# Nanobody recognition of a bacterial ribosomal subunit interface protein

The target is a bacterial ribosomal subunit interface protein, possibly a single domain of it. Its binding site spans a β-sheet face, the adjoining loops and part of a helix.

Target sequence: MIIQFNTGDVTFFEEDQQYFEKRLQGITKYLGKHAGDEDSVRIEVKLSKDKHHSGDKFHGKLYMTSPHGGKFMAEADNEDIKGLADKLKKSLREQVIKFNETH

Starting nanobody (VHH) sequence: DVQLVESGGGLVQPGGSLRLSCAASGFTFSNYFMGWFRQAPGKEREFIGSIVPNGDFTNYAVSEKGRFTISRDNSKNTLYLQMNSLRPEDTAVYYCAADQSFELSEQYDYWGQGTLVTVSS

Folding the sequences together gives this model.
Amino acid sequence: MIIQFNTGDVTFFEEDQQYFEKRLQGITKYLGKHAGDEDSVRIEVKLSKDKHHSGDKFHGKLYMTSPHGGKFMAEADNEDIKGLADKLKKSLREQVIKFNETH
Amino acid sequence: DVQLVESGGGLVQPGGSLRLSCAASGFTFSNYFMGWFRQAPGKEREFIGSIVPNGDFTNYAVSEKGRFTISRDNSKNTLYLQMNSLRPEDTAVYYCAADQSFELSEQYDYWGQGTLVTVSS
Repeated sequence: MIIQFNTGDVTFFEEDQQYFEKRLQGITKYLGKHAGDEDSVRIEVKLSKDKHHSGDKFHGKLYMTSPHGGKFMAEADNEDIKGLADKLKKSLREQVIKFNETH
Repeated sequence: DVQLVESGGGLVQPGGSLRLSCAASGFTFSNYFMGWFRQAPGKEREFIGSIVPNGDFTNYAVSEKGRFTISRDNSKNTLYLQMNSLRPEDTAVYYCAADQSFELSEQYDYWGQGTLVTVSS
């Protein structure tokens, strides 16, 4: 699994990156055979700030692709980066589990 | 109306190269995953590869690694497939497809009509 970050002008520390990678780690186990080779599943996390007027400080997009044509996009807002990672992971995990149950 | 129109197909010799285009209209192109597929006569449709909405990331079927390159130009609403080192078994109708993918899926909502690629002497 390859994870790429596009942080724009968001301050993104090494510990934030490690937190995201840990939260997304092992998502391929929920894909089973759909994961392909070690680096076949690809995830991009795109961060921005202050696009939303709800009081949240960060906006995140997650793109996922798989070698059998699987694809998914999620968005979330949160006041901190760790909470954002948790929301994006939850969204992705729910979709991967649902996909594995129906395929 | 959503419309995807492939072009650039034709007859090419083995070992040759070909660049396919897919012109999109009727939707916000930059919000959609795009994919390339192909189907040879009597065969199932085969996934070639996909590209994320912003164009930063691609994924390819294992069998097509290293020969095919997908790109997109969101300012021109156009998807591309560069095919190199073509072989007779690459002969097929090539389709572009589009989907927003708010759910994890291998299915695409919109399809082009296809463009025929024939690789032969």

All structures here are computer models, and the effects on binding are predicted from them rather than measured.

In the starting design, the nanobody's CDR2 loop lies across the sheet near target Glu44, Tyr63 and Thr65. CDR3 follows the strand carrying target Lys71 and Met73 and reaches the helix at Gln95, Val96 and Phe99. Each trial makes one edit to the best design so far.

## 1. E106H

Binder Glu106, in CDR3, rests against target His68, Gly69 and Phe99. With histidine in its place, predicted binding is weaker. The variant cannot be placed reliably on the target, so no contacts explain the loss.

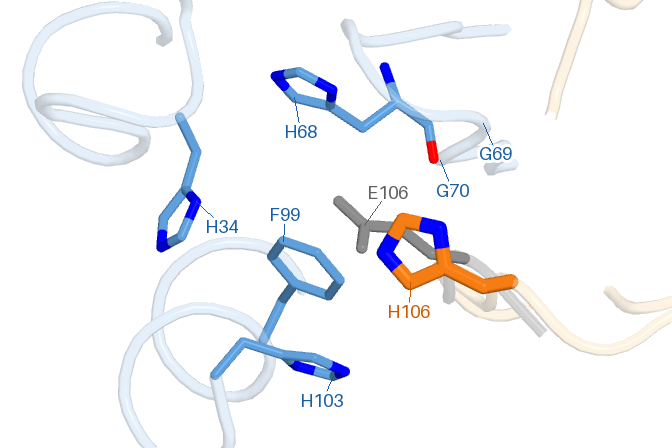
E106H, with the old side chain in gray, the new one in orange, and target residues including His68, Gly69 and Phe99 in blue. Here and below, any dashes link polar atoms that lie close in one sampled model; the description keeps to bonds found in a majority of the models.

## 2. Y108D

Aspartate replaces binder Tyr108, a CDR3 residue lying against target Lys71. Predicted binding weakens, and the modelled arrangement is uncertain. Lysine has a hydrocarbon stem as well as a charged tip, and a ring covering that stem may be worth more here than an opposite charge.

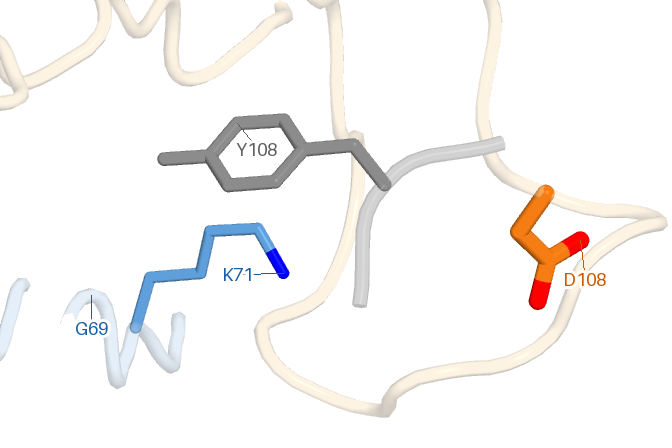
Y108D laid onto the earlier design's pose, beside target Gly69 and Lys71.

## 3. S101E

Binder Ser101, in CDR3, touches and hydrogen-bonds to target Lys71, while its backbone pairs with that of target Met73. Glutamate gives weaker predicted binding. No dependable structure emerges, but a longer side chain may fit poorly where the backbones run so close.

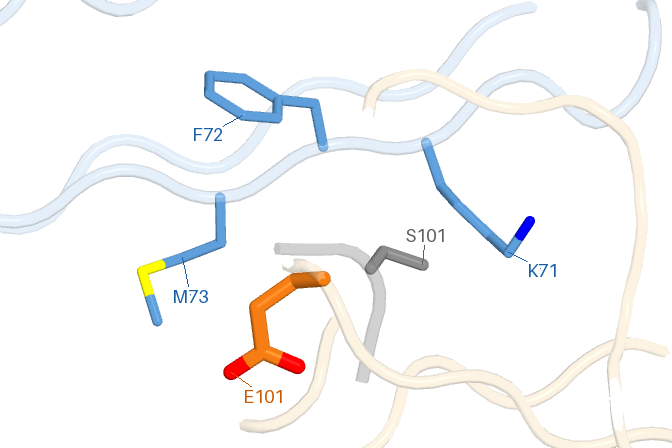
S101E beside target Lys71, Phe72 and Met73.

## 4. S105F

Further along CDR3, binder Ser105 makes backbone hydrogen bonds with target Lys71. When it becomes phenylalanine, binding is predicted to be weaker. The new contacts are unresolved, though a bulky ring could disturb the backbone pairing.

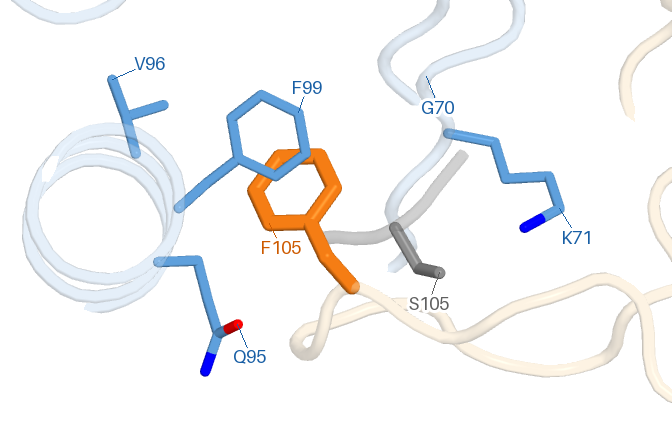
S105F superimposed on the earlier design's pose, near target Lys71, Gln95 and Phe99.

## 5. N59M

Binder Asn59, in CDR2, hydrogen-bonds to the backbone of target Ser40 and to both backbone and side chain of Thr65, and also touches Ser66. Methionine weakens predicted binding. Its placement is uncertain, but it cannot reproduce an amide's hydrogen bonds, which is a plausible cost.

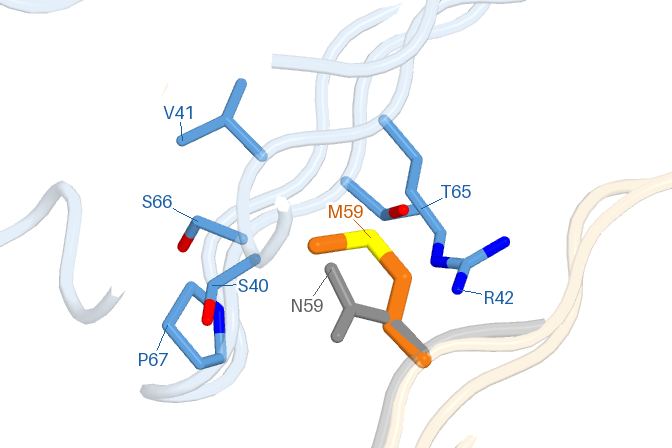
N59M laid onto the earlier design's pose, with target Ser40, Thr65 and Ser66.

## 6. Y108W

Binder Tyr108, still lying against target Lys71, now becomes tryptophan. Predicted binding is stronger, and the edit is carried forward.

Trp108 keeps the lysine contact and adds a hydrogen bond to the backbone of target Gly69. The indole probably suits this spot because it combines a broad face with an NH donor. That apparently outweighs the loss of contact between binder Phe57 and target Ile43, and between binder Leu104 and target Gly70.

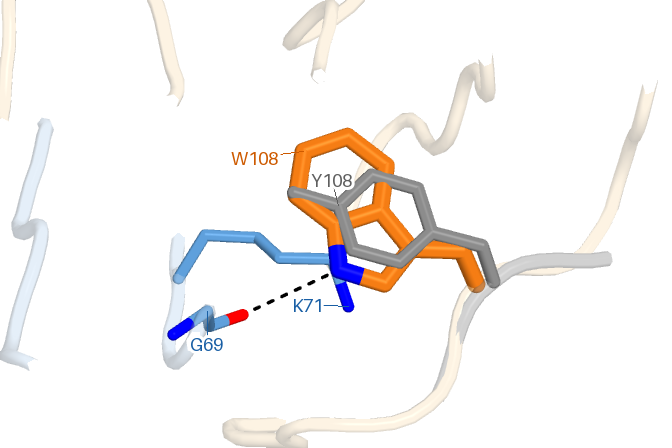
Y108W beside target Gly69 and Lys71.

## 7. Q107D

In the design carrying Y108W, aspartate replaces binder Gln107, whose backbone hydrogen-bonds to target Lys71. Predicted binding is far weaker. No trustworthy pose results, and the earlier contact does not explain why this side chain matters so much.

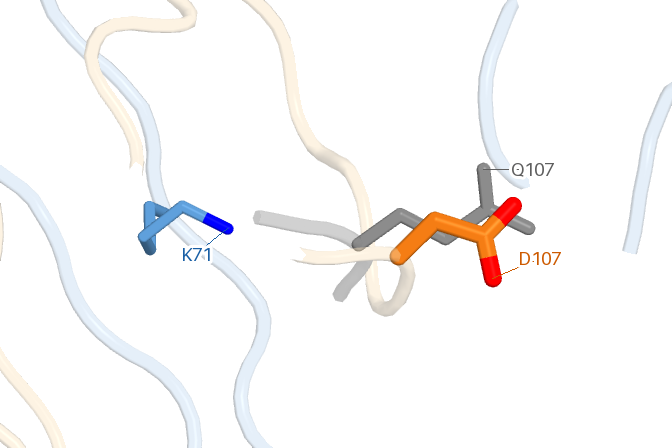
Q107D beside target Lys71.

## 8. F33L

Binder Phe33, in CDR1, spreads over target Tyr63, Thr65, Lys71, Phe72 and Met73. Leucine makes predicted binding much weaker. The model settles on no clear arrangement, but the smaller side chain probably cannot span both strands as the ring does.

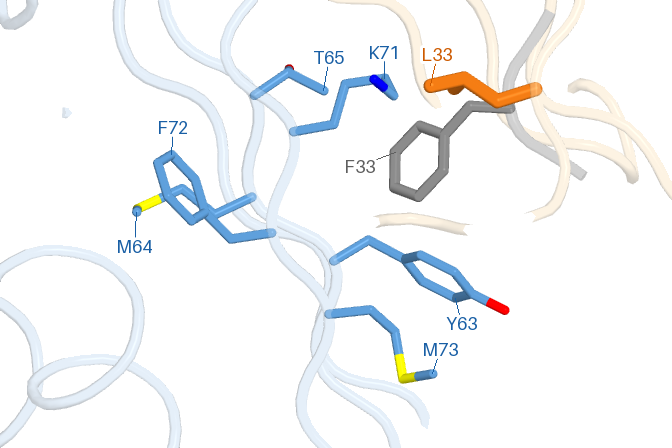
F33L among target Tyr63, Thr65, Lys71, Phe72 and Met73.

## 9. L104P

Binder Leu104, in CDR3, sits between the target's strand (Lys71, Phe72) and helix (Gln95, Val96, Phe99), with a backbone hydrogen bond to Gln95. With proline, predicted binding weakens sharply. The resulting geometry is in doubt, but proline reaches less far, lacks a backbone NH and constrains the loop, any of which could spoil the fit.

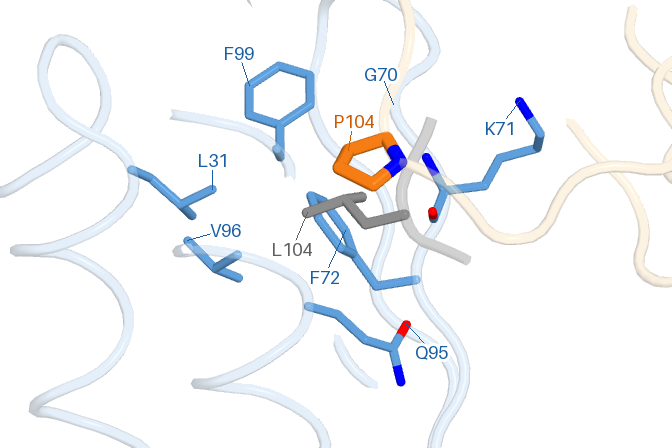
L104P near target Phe72, Gln95, Val96 and Phe99.

## 10. N54E

Binder Asn54, in CDR2, only grazes target Glu44 and Tyr63 in the best design so far. Glutamate strengthens predicted binding, and the edit is kept alongside Y108W.

Glu54 forms a salt bridge with target Lys61, hydrogen-bonds to Tyr63, and lies against Lys46 and Tyr63. Its length and charge likely let it engage this basic patch. Binder Asp56 also gains a salt bridge with target Lys46, and binder Phe57 regains target Ile43, although binder Phe33 and Phe102 lose touch with target Met73.

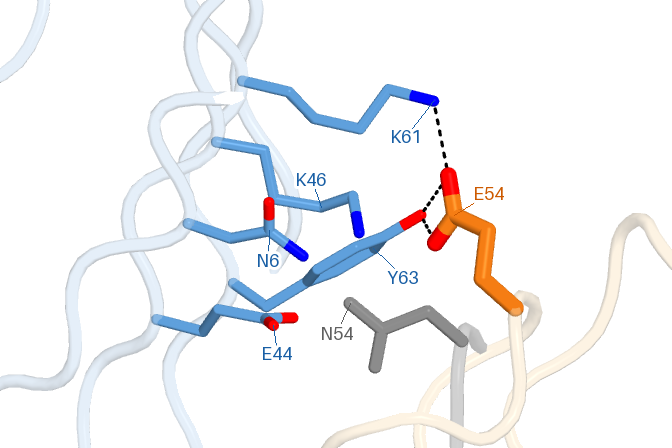
N54E with target Glu44, Lys46, Lys61 and Tyr63.

## 11. L104I

Binder Leu104, lodged between target Phe72 and the helix, changes to its isomer isoleucine. The variant has weaker predicted binding.

Ile104 keeps most contacts but trades target Lys71 for Met64. Nearby, binder Glu103 gains target Gln95, while binder Glu106 loses target Phe99. Branching closer to the backbone may shift the loop, suggesting that shape matters as well as hydrophobicity.

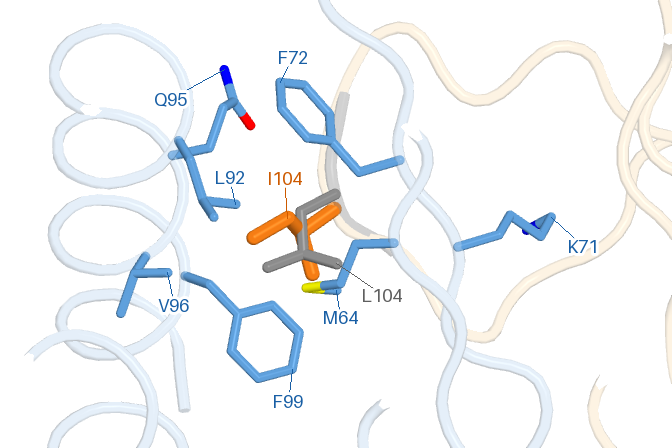
L104I among target Met64, Lys71, Phe72, Val96 and Phe99.

## 12. S101L

Leucine takes the place of binder Ser101, which touches target Lys71 and pairs with the backbone of Met73. Predicted binding comes out weaker. Leu101 merely brushes the lysine, the backbone bond disappears, and binder Phe33 loses target Phe72. Since glutamate also fares poorly here, size is the likely common cause.

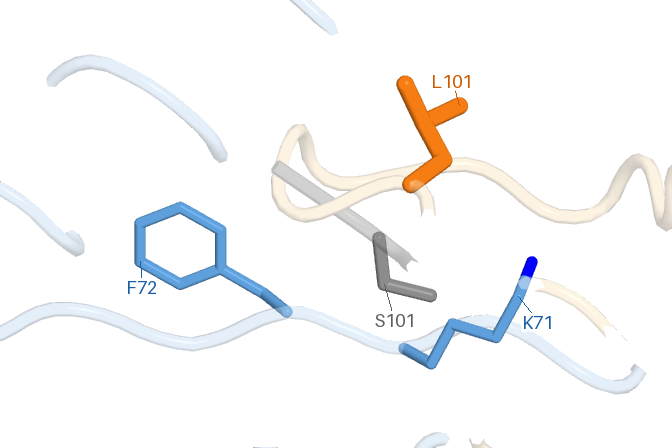
S101L beside target Lys71 and Phe72.

## 13. N59F

Binder Asn59 now touches target Arg42 and Thr65, with hydrogen bonds to Thr65 and the Ser40 backbone. Changing it to phenylalanine weakens predicted binding. The ring preserves the packing but not the hydrogen bonds, and binder Phe33 loses target Thr65. As with methionine, nonpolar bulk seems a poor substitute for the amide.

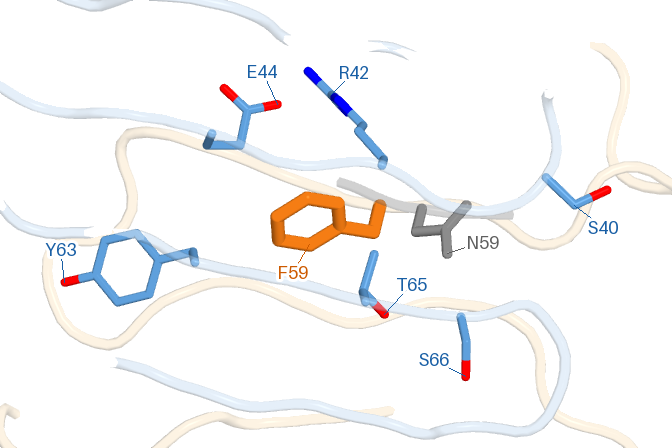
N59F near target Ser40, Arg42 and Thr65.

## 14. L104Q

Glutamine replaces binder Leu104 among target Phe72, Val96 and Phe99. Binding is predicted to be far weaker. The complex is too uncertain to read, but burying a polar amide among these nonpolar groups would probably be costly.

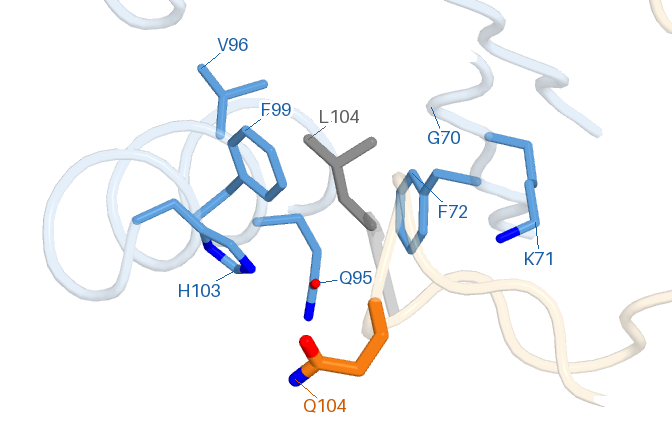
L104Q overlaid on the earlier design's pose, with target Phe72, Val96 and Phe99.

## 15. E106Q

At this stage binder Glu106 hydrogen-bonds to target His34 and lies against His34, His68, Gly69 and Phe99. Glutamine leaves predicted binding about the same, and the edit is not kept.

Gln106 retains only target Gly69 and Phe99, while binder Val62 picks up target Pro67. The negative charge appears dispensable, so the earlier loss with histidine may reflect shape.

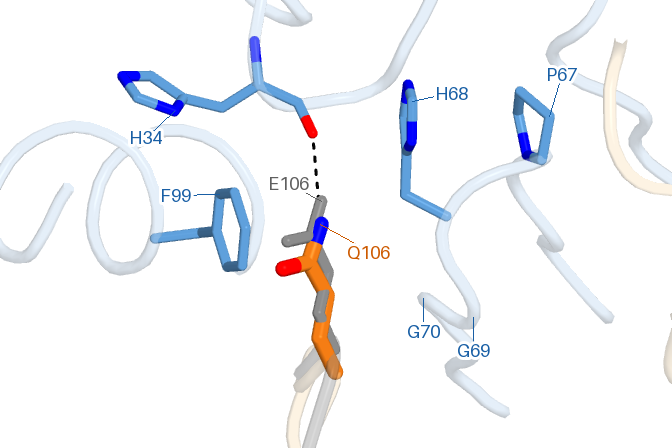
E106Q near target His34, His68, Gly69 and Phe99.

## 16. F33L

This edit returns with N54E present, where binder Phe33 covers target Tyr63, Thr65, Lys71 and Phe72. Predicted binding is much weaker.

Leu33 reaches only the lysine. Binder Ser101 loses its hold on target Lys71 and Met73, and binder Thr58 its backbone hydrogen bond to target Arg42, though binder Phe102 regains target Met73. The ring thus seems to help seat both neighboring loops.

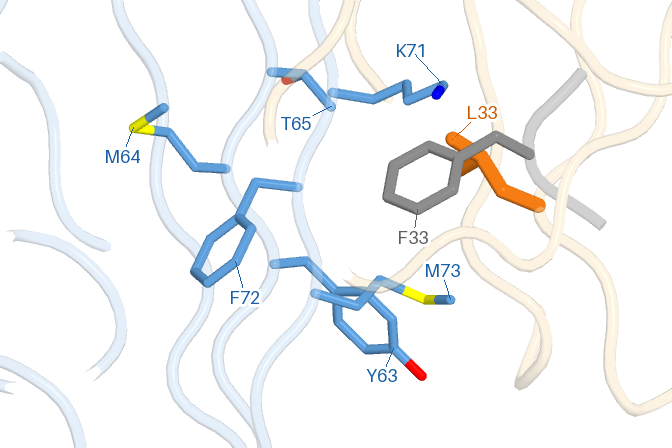
F33L with target Tyr63, Thr65, Lys71 and Phe72.

## 17. G55S

Binder Gly55, in CDR2, has no consistent contact with the target. Serine makes predicted binding far stronger, and the edit is kept.

Ser55 hydrogen-bonds to target Glu44. Binder Asp56 no longer sits close to that like charge, and its salt bridge with target Lys46 passes to binder Glu54, which stops packing against target Tyr63 but keeps its hydrogen bond. Binder Phe33 regains target Met73, and binder Val62 meets target Pro67. The gain probably reflects both the new bond and a better arrangement of charges.

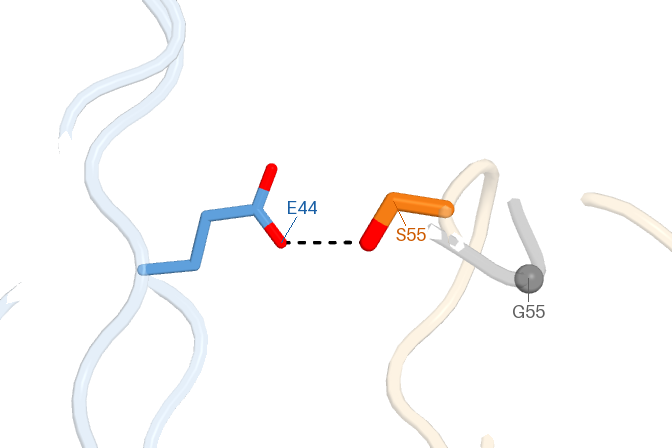
G55S beside target Glu44.

## What the target asks of a binder

The best design overall carries N54E/G55S/Y108W, and its predicted binding is far stronger than that of the starting design.

Final sequence: DVQLVESGGGLVQPGGSLRLSCAASGFTFSNYFMGWFRQAPGKEREFIGSIVPESDFTNYAVSEKGRFTISRDNSKNTLYLQMNSLRPEDTAVYYCAADQSFELSEQWDYWGQGTLVTVSS

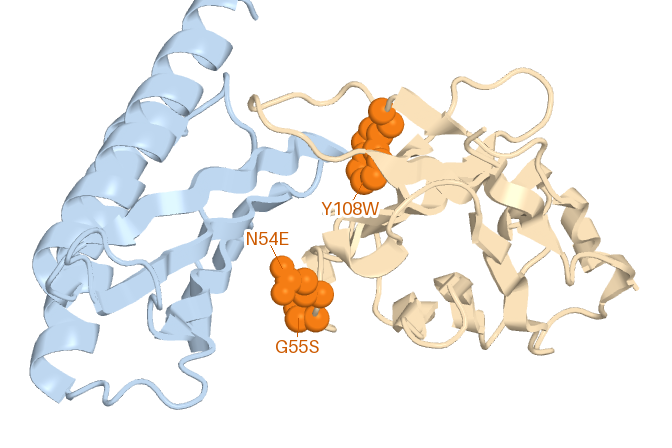
The final complex, with the target in pale blue, the binder in pale orange, and the side chains of N54E/G55S/Y108W as orange spheres.

The predictions favor two nonpolar anchors on the binder: the ring of Phe33 across the sheet, and Leu104 between strand and helix. Target Lys71 is the hub for CDR3, held by a salt bridge from binder Asp99 and backbone bonds from Ser105 and Gln107. Beside it, binder position 108 does best with a large aromatic side chain that can donate a hydrogen bond.

In CDR2, the predictions favor matched polar groups: an acid at binder position 54 for target Lys46 and Lys61, a small hydroxyl at 55 for target Glu44, and an amide at 59 for target Ser40 and Thr65. In CDR3, position 106 accepts glutamate or glutamine about equally.

The changes they disfavor in the binder are bulk at 101 or 105, aspartate at 107 or 108, histidine at 106, nonpolar residues at 59, loss of the ring at 33, and a polar, rigid or β-branched residue at 104.